# Side-chain replacements in a minibinder against RuvC

The target is the crossover junction endodeoxyribonuclease RuvC from Actinomycetota.

Target sequence: MRVLAVDPGLTRCGVAVVETRPDGRARAVVAEVVRTDPDADHADRLRAVFDAVATHLDQTQPDVLVVERVFSQSNVRSAMGTAQAAAVCMLAANQRGLPVHQHTPTEVKAAVTGSGRADKAQVAFMVGRILGLRDLPKPVDVTDALALGICHVWRSRTPVGVRT

Starting binder: GEEEIKKIARKYAMKLLNAVTEPGMSDEFIDAHRVFVEAWATGSIELFRRFLEMANEAVKREKKKTKAYEMFKKALGEFEKEFLEEVSK

All structures and binding effects here are computed, not measured, and may be mistaken.

## His33Met

His33Met, in the binder's second helix, is predicted to diminish binding. Histidine hydrogen-bonds to the backbone of target Thr113 and rests against Met126, whereas the mutant cannot be placed reliably. Methionine's side chain cannot donate that bond, which may explain the loss. The starting design remains the current lead.

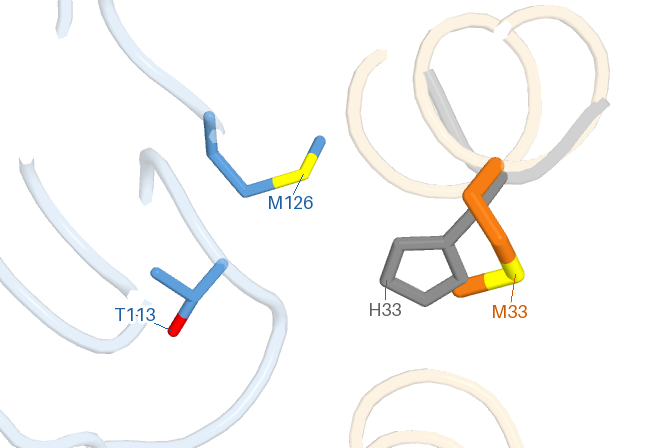
His33Met overlaid on the earlier pose, with the old side chain gray, the new one orange, and target Thr113 and Met126 blue. In every panel, a dashed line is a polar contact in that particular model; only those that persist from model to model count as bonds in the text.

## Glu38Leu

With Glu38Leu, further along the same helix, predicted affinity hardly moves. Both side chains touch target Trp154, so trading a charge for a hydrocarbon brings no new partner. Glutamate stays.

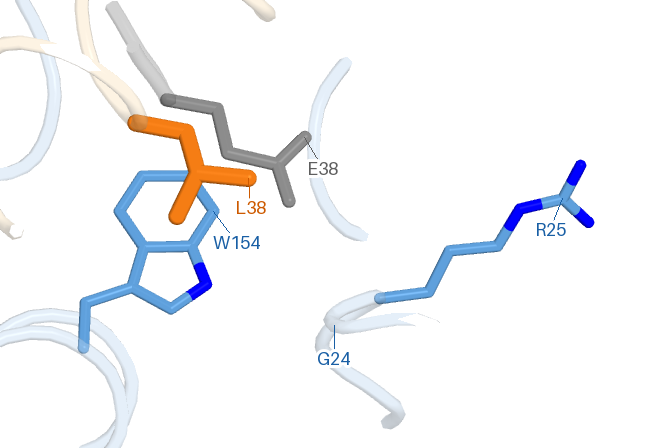
Glu38Leu beside target Gly24, Arg25 and Trp154.

## Met14Phe/Ala41Asn

Met14Phe/Ala41Asn comes out ahead in the prediction and becomes the current lead. In the first helix, phenylalanine keeps methionine's contact with target Arg117 and adds Ser115. In the second, alanine touches only target Trp154, while asparagine also hydrogen-bonds to the Ala111 backbone and to Arg155. An amide suits such a site because it both donates and accepts hydrogen bonds, but this mutant cannot tell us how the replacements share the credit.

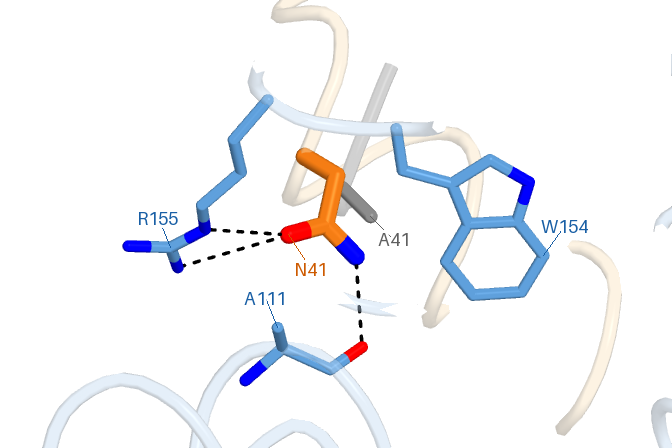
Ala41Asn with target Ala111, Trp154 and Arg155.

## Thr21Asn

Thr21Asn, in the first helix, sharply decreases predicted affinity and is dropped. Threonine lies against target Gln122 and Phe125; with asparagine, no dependable arrangement emerges. The more polar amide may be a poor substitute for threonine's methyl group beside an aromatic ring.

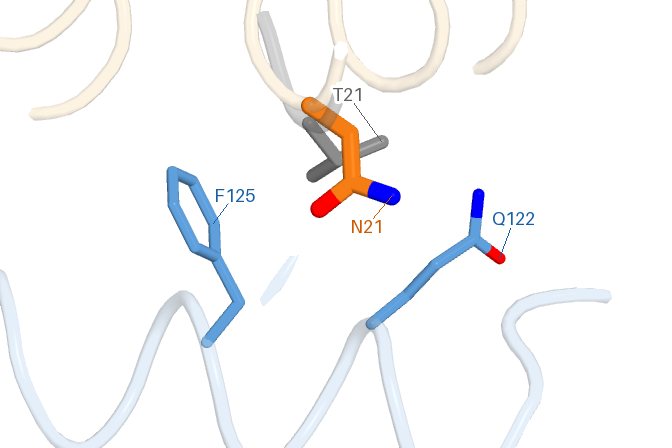
Thr21Asn near target Gln122 and Phe125.

## Thr21Met/Trp40Tyr

The Thr21Met/Trp40Tyr mutant is less likely to bind, by the model. Methionine retains threonine's partners. In the second helix, tyrosine meets target Gly114, where tryptophan only grazes Ala110 and Arg155. Elsewhere, binder Glu38 gains target Trp154, but binder Phe14 and Leu17 lose target Arg117 and Ala118 respectively, and the binder's His33 hydrogen bond disappears. These scattered losses suggest a shifted fit, which either replacement could cause. Neither is kept.

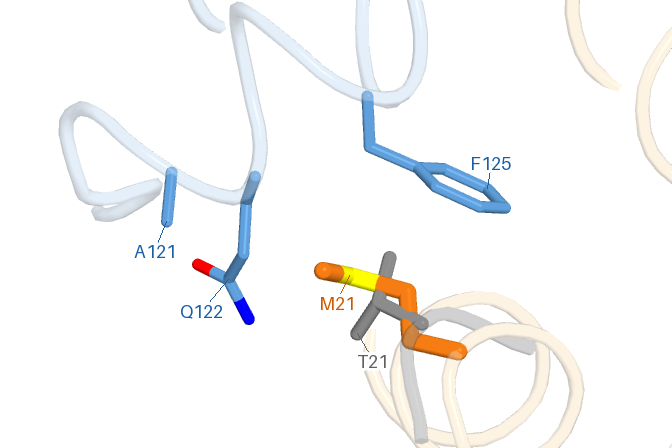
Thr21Met with target Ala121, Gln122 and Phe125.

## Asn41Gln

Asn41Gln comes out behind in the prediction. Glutamine still touches target Ala111 and Trp154, but the hydrogen bonds to the Ala111 backbone and Arg155 are gone. Its extra methylene probably carries the amide out of position, since hydrogen bonds depend on distance and angle. Asparagine stays.

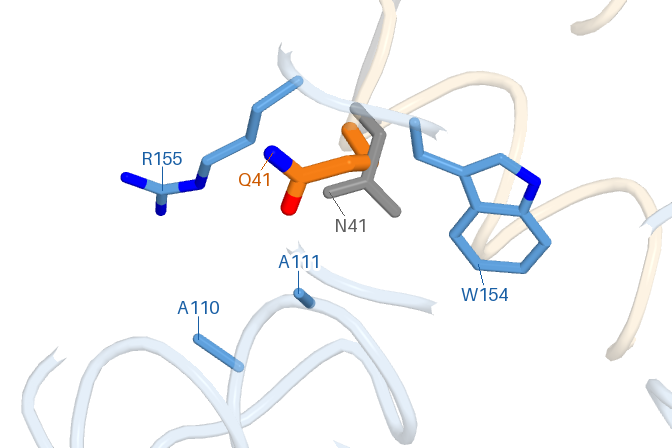
Asn41Gln among target Ala111, Trp154 and Arg155.

## Leu17Asp

Predicted affinity falls steeply with Leu17Asp, in the first helix. Leucine nestles among target Thr113, Ala118 and Gln122, while the mutant has no trustworthy pose. Burying a carboxylate here would likely strip away its water without supplying a compensating charge. The current lead stands.

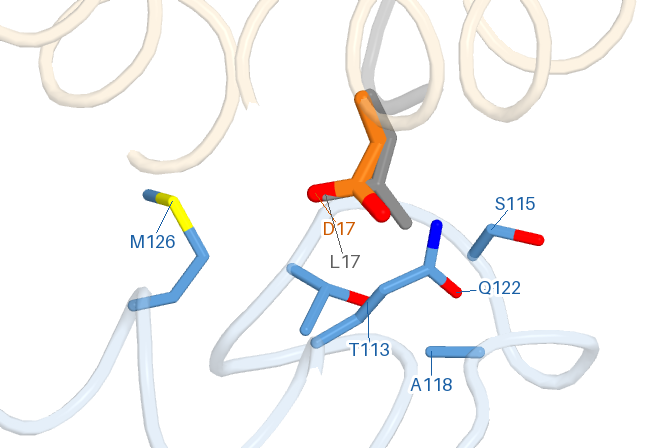
Leu17Asp overlaid on the earlier pose, near target Thr113, Ala118 and Gln122.

## Ala13Ser

Ala13Ser, a turn earlier in that helix, leaves predicted binding about level. Serine keeps alanine's contact with target Gly114 and adds a hydrogen bond to its backbone, while binder Glu38 picks up target Trp154. The new bond may merely replace one with water. Alanine is retained.

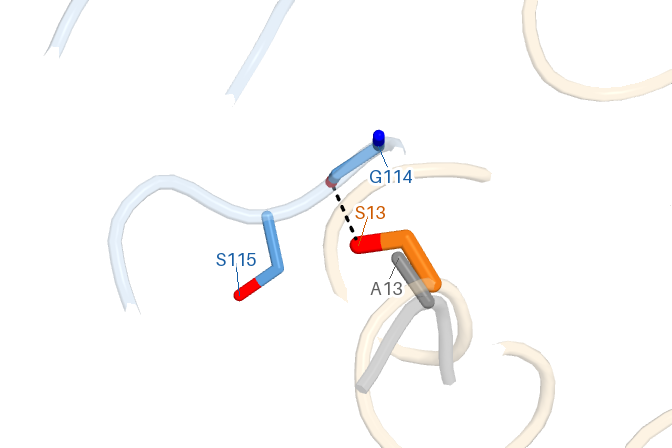
Ala13Ser beside target Gly114 and Ser115.

## Leu17Val/Val37Ile

Leu17Val/Val37Ile is predicted to diminish binding greatly. The shorter Val17 keeps target Thr113 but no longer reaches Ala118 or Gln122. In the second helix, Ile37 touches target Val112, Thr113 and Trp154, just as valine does. Binder Thr21 gains target Met126, but binder Ala13 and Asn41 part from target Gly114 and Trp154 respectively. A gap at 17, crowding at 37, or both could be responsible, and the pair is discarded.

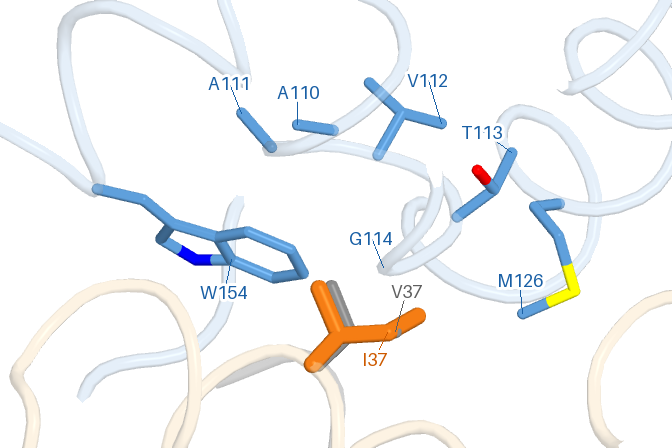
Val37Ile with target residues including Val112, Thr113 and Trp154.

## Trp40Leu

Trp40Leu gives a large increase in predicted affinity and joins the current lead. For all its bulk, tryptophan only brushes target Ala110 and Arg155. Leucine settles against the target's loop at Gly114, and binder Glu38 regains target Trp154. Glycine leaves its backbone exposed, and a compact hydrocarbon may fit that surface better than a broad, rigid ring.

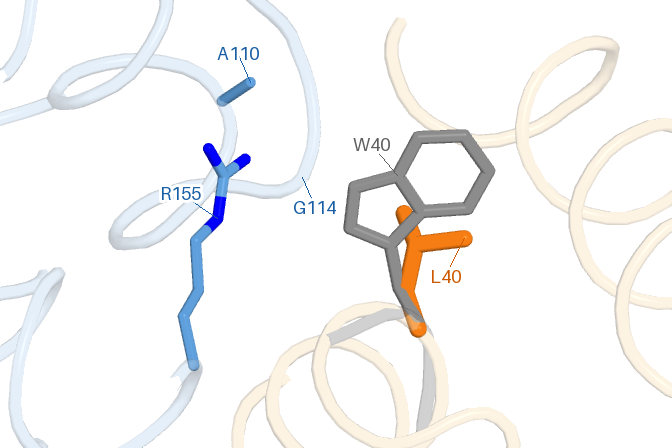
Trp40Leu near target Ala110, Gly114 and Arg155.

## Arg34Ile

Arg34Ile, in the second helix, is predicted to boost binding and is carried forward. Arginine touches target Ile130 but holds its positive charge near target Arg25. Isoleucine keeps the Ile130 contact and adds target Arg129. Relief from repulsion and added nonpolar contact plausibly both contribute.

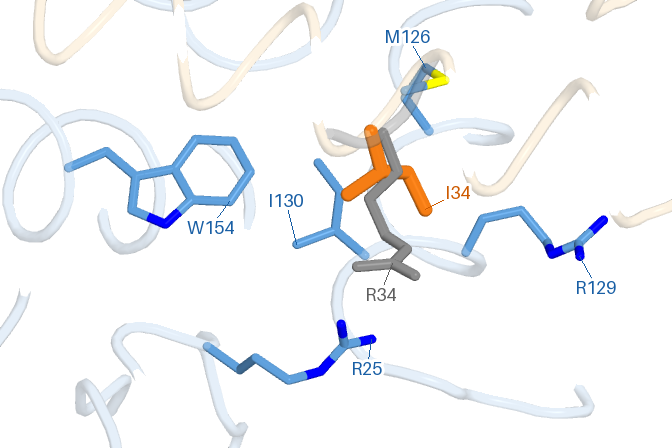
Arg34Ile with target residues including Arg25, Arg129 and Ile130.

## Leu17Phe

By the model, the Leu17Phe mutant is far less likely to bind. Phenylalanine keeps target Thr113, Gln122 and Met126, which leucine touches in the current lead, but loses Ala118. Binder Phe14 also separates from target Ser115 and Arg117, and binder Asn18 loses its hydrogen bond to target Gln122. The ring seems too bulky to fit without displacing its neighbours, so leucine stays.

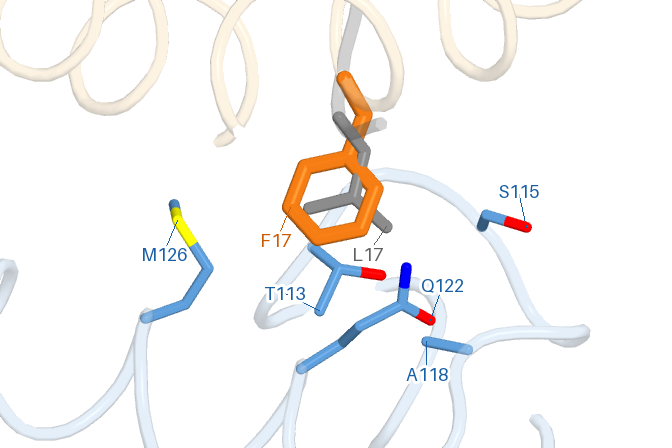
Leu17Phe among target Thr113, Ala118, Gln122 and Met126.

## Ile30Ala

Ile30Ala, early in the second helix, makes little difference to predicted affinity. Alanine still reaches target Phe125 and Arg129, suggesting that isoleucine's additional carbons contribute little. The current lead is unchanged.

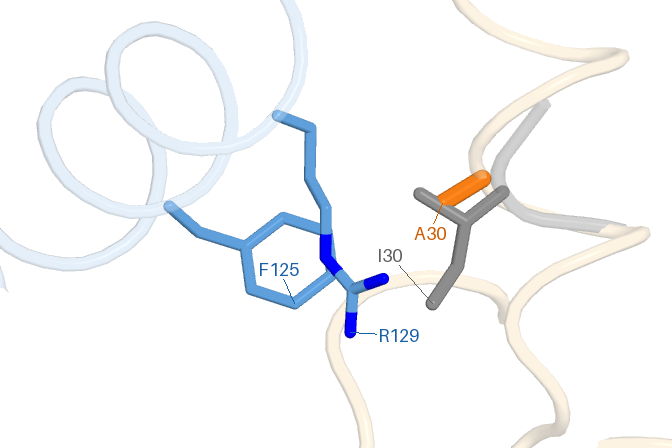
Ile30Ala beside target Phe125 and Arg129.

## Ala13Tyr/Ile30Gln

Ala13Tyr/Ile30Gln comes out far behind in the prediction and is set aside. In the current lead, alanine sits against target Gly114, and isoleucine against target Phe125 and Arg129. The mutant's placement is too uncertain for contacts to explain the result. Tyrosine might crowd the loop, or glutamine might be too polar for its surroundings.

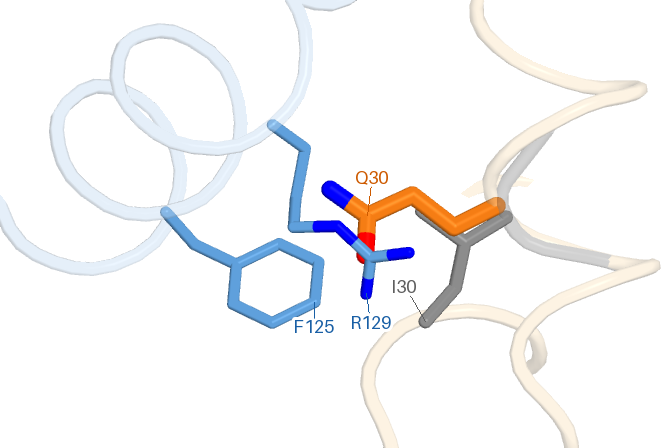
Ile30Gln overlaid on the earlier pose, with target Phe125 and Arg129.

## Glu38Met

With Glu38Met, predicted affinity increases, making this mutant the current lead. Glutamate at this stage touches target Trp154 and forms a salt bridge with Arg157. Methionine gives up the bridge, keeps Trp154 and extends to target Gly24 and Arg25. Since leucine makes no difference here, reach and flexibility may matter more than hydrophobicity alone, although that comparison comes from the starting design.

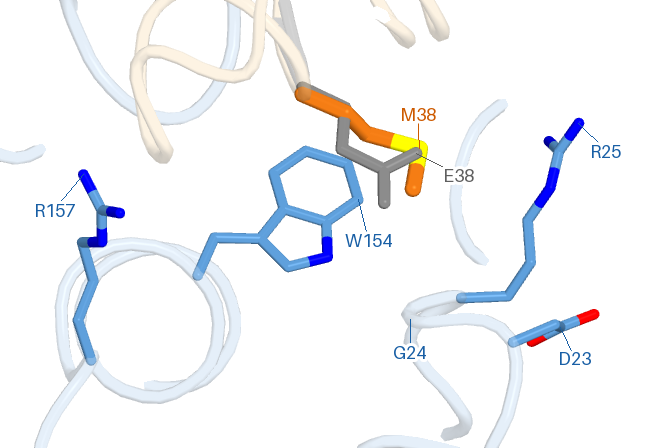
Glu38Met with target Gly24, Arg25, Trp154 and Arg157.

## Phe14Leu

Phe14Leu roughly ties with the current lead in the prediction. Either side chain lies along target Ser115 and Arg117, so an aromatic ring appears unnecessary at this loop. Phenylalanine is kept.

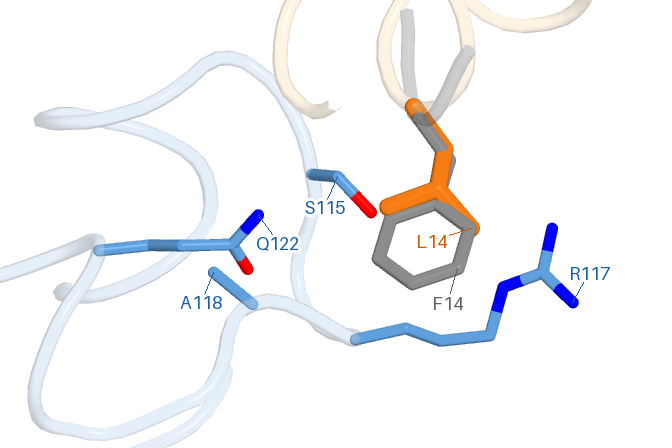
Phe14Leu beside target Ser115 and Arg117.

## The resulting design and what the predictions favor

The best design overall carries Met14Phe/Arg34Ile/Glu38Met/Trp40Leu/Ala41Asn. It comes out far ahead of the start in the prediction, with a confidently modelled interface.

Final binder: GEEEIKKIARKYAFKLLNAVTEPGMSDEFIDAHIVFVMALNTGSIELFRRFLEMANEAVKREKKKTKAYEMFKKALGEFEKEFLEEVSK

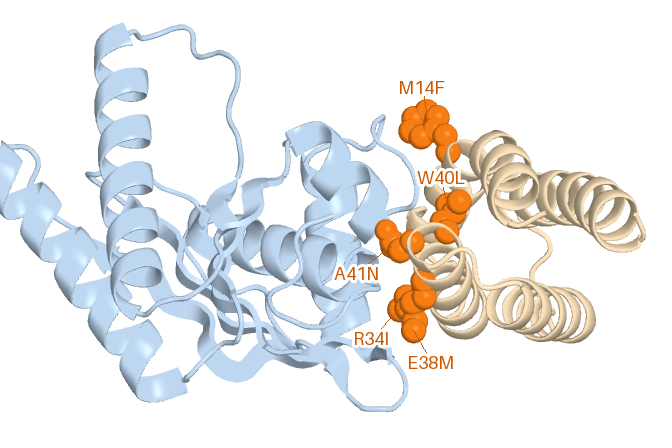
The final complex, with the target pale blue, the binder pale orange, and side chains that differ from the start as orange spheres.

On the binder's first helix, the predictions favor leucine at 17, facing target Thr113, Ala118, Gln122 and Met126, and threonine at 21, against target Gln122 and Phe125. Along the target's loop, they accept a small alanine or serine at binder position 13, and phenylalanine or leucine at 14.

On the second helix, they favor nonpolar side chains of suitable shape: isoleucine at 34, valine at 37, methionine at 38 and leucine at 40, with isoleucine or alanine at 30. Binder His33 and Asn41 supply well-placed hydrogen bonds to the target's backbone. Binder Asn18 hydrogen-bonds to target Gln122 and binder Asp27 forms a salt bridge with target Arg129, though neither is tested by replacement.

The predictions argue against a negative charge or a large ring at 17, asparagine at 21, methionine at 33, a positive charge at 34, tryptophan at 40 and a longer amide at 41.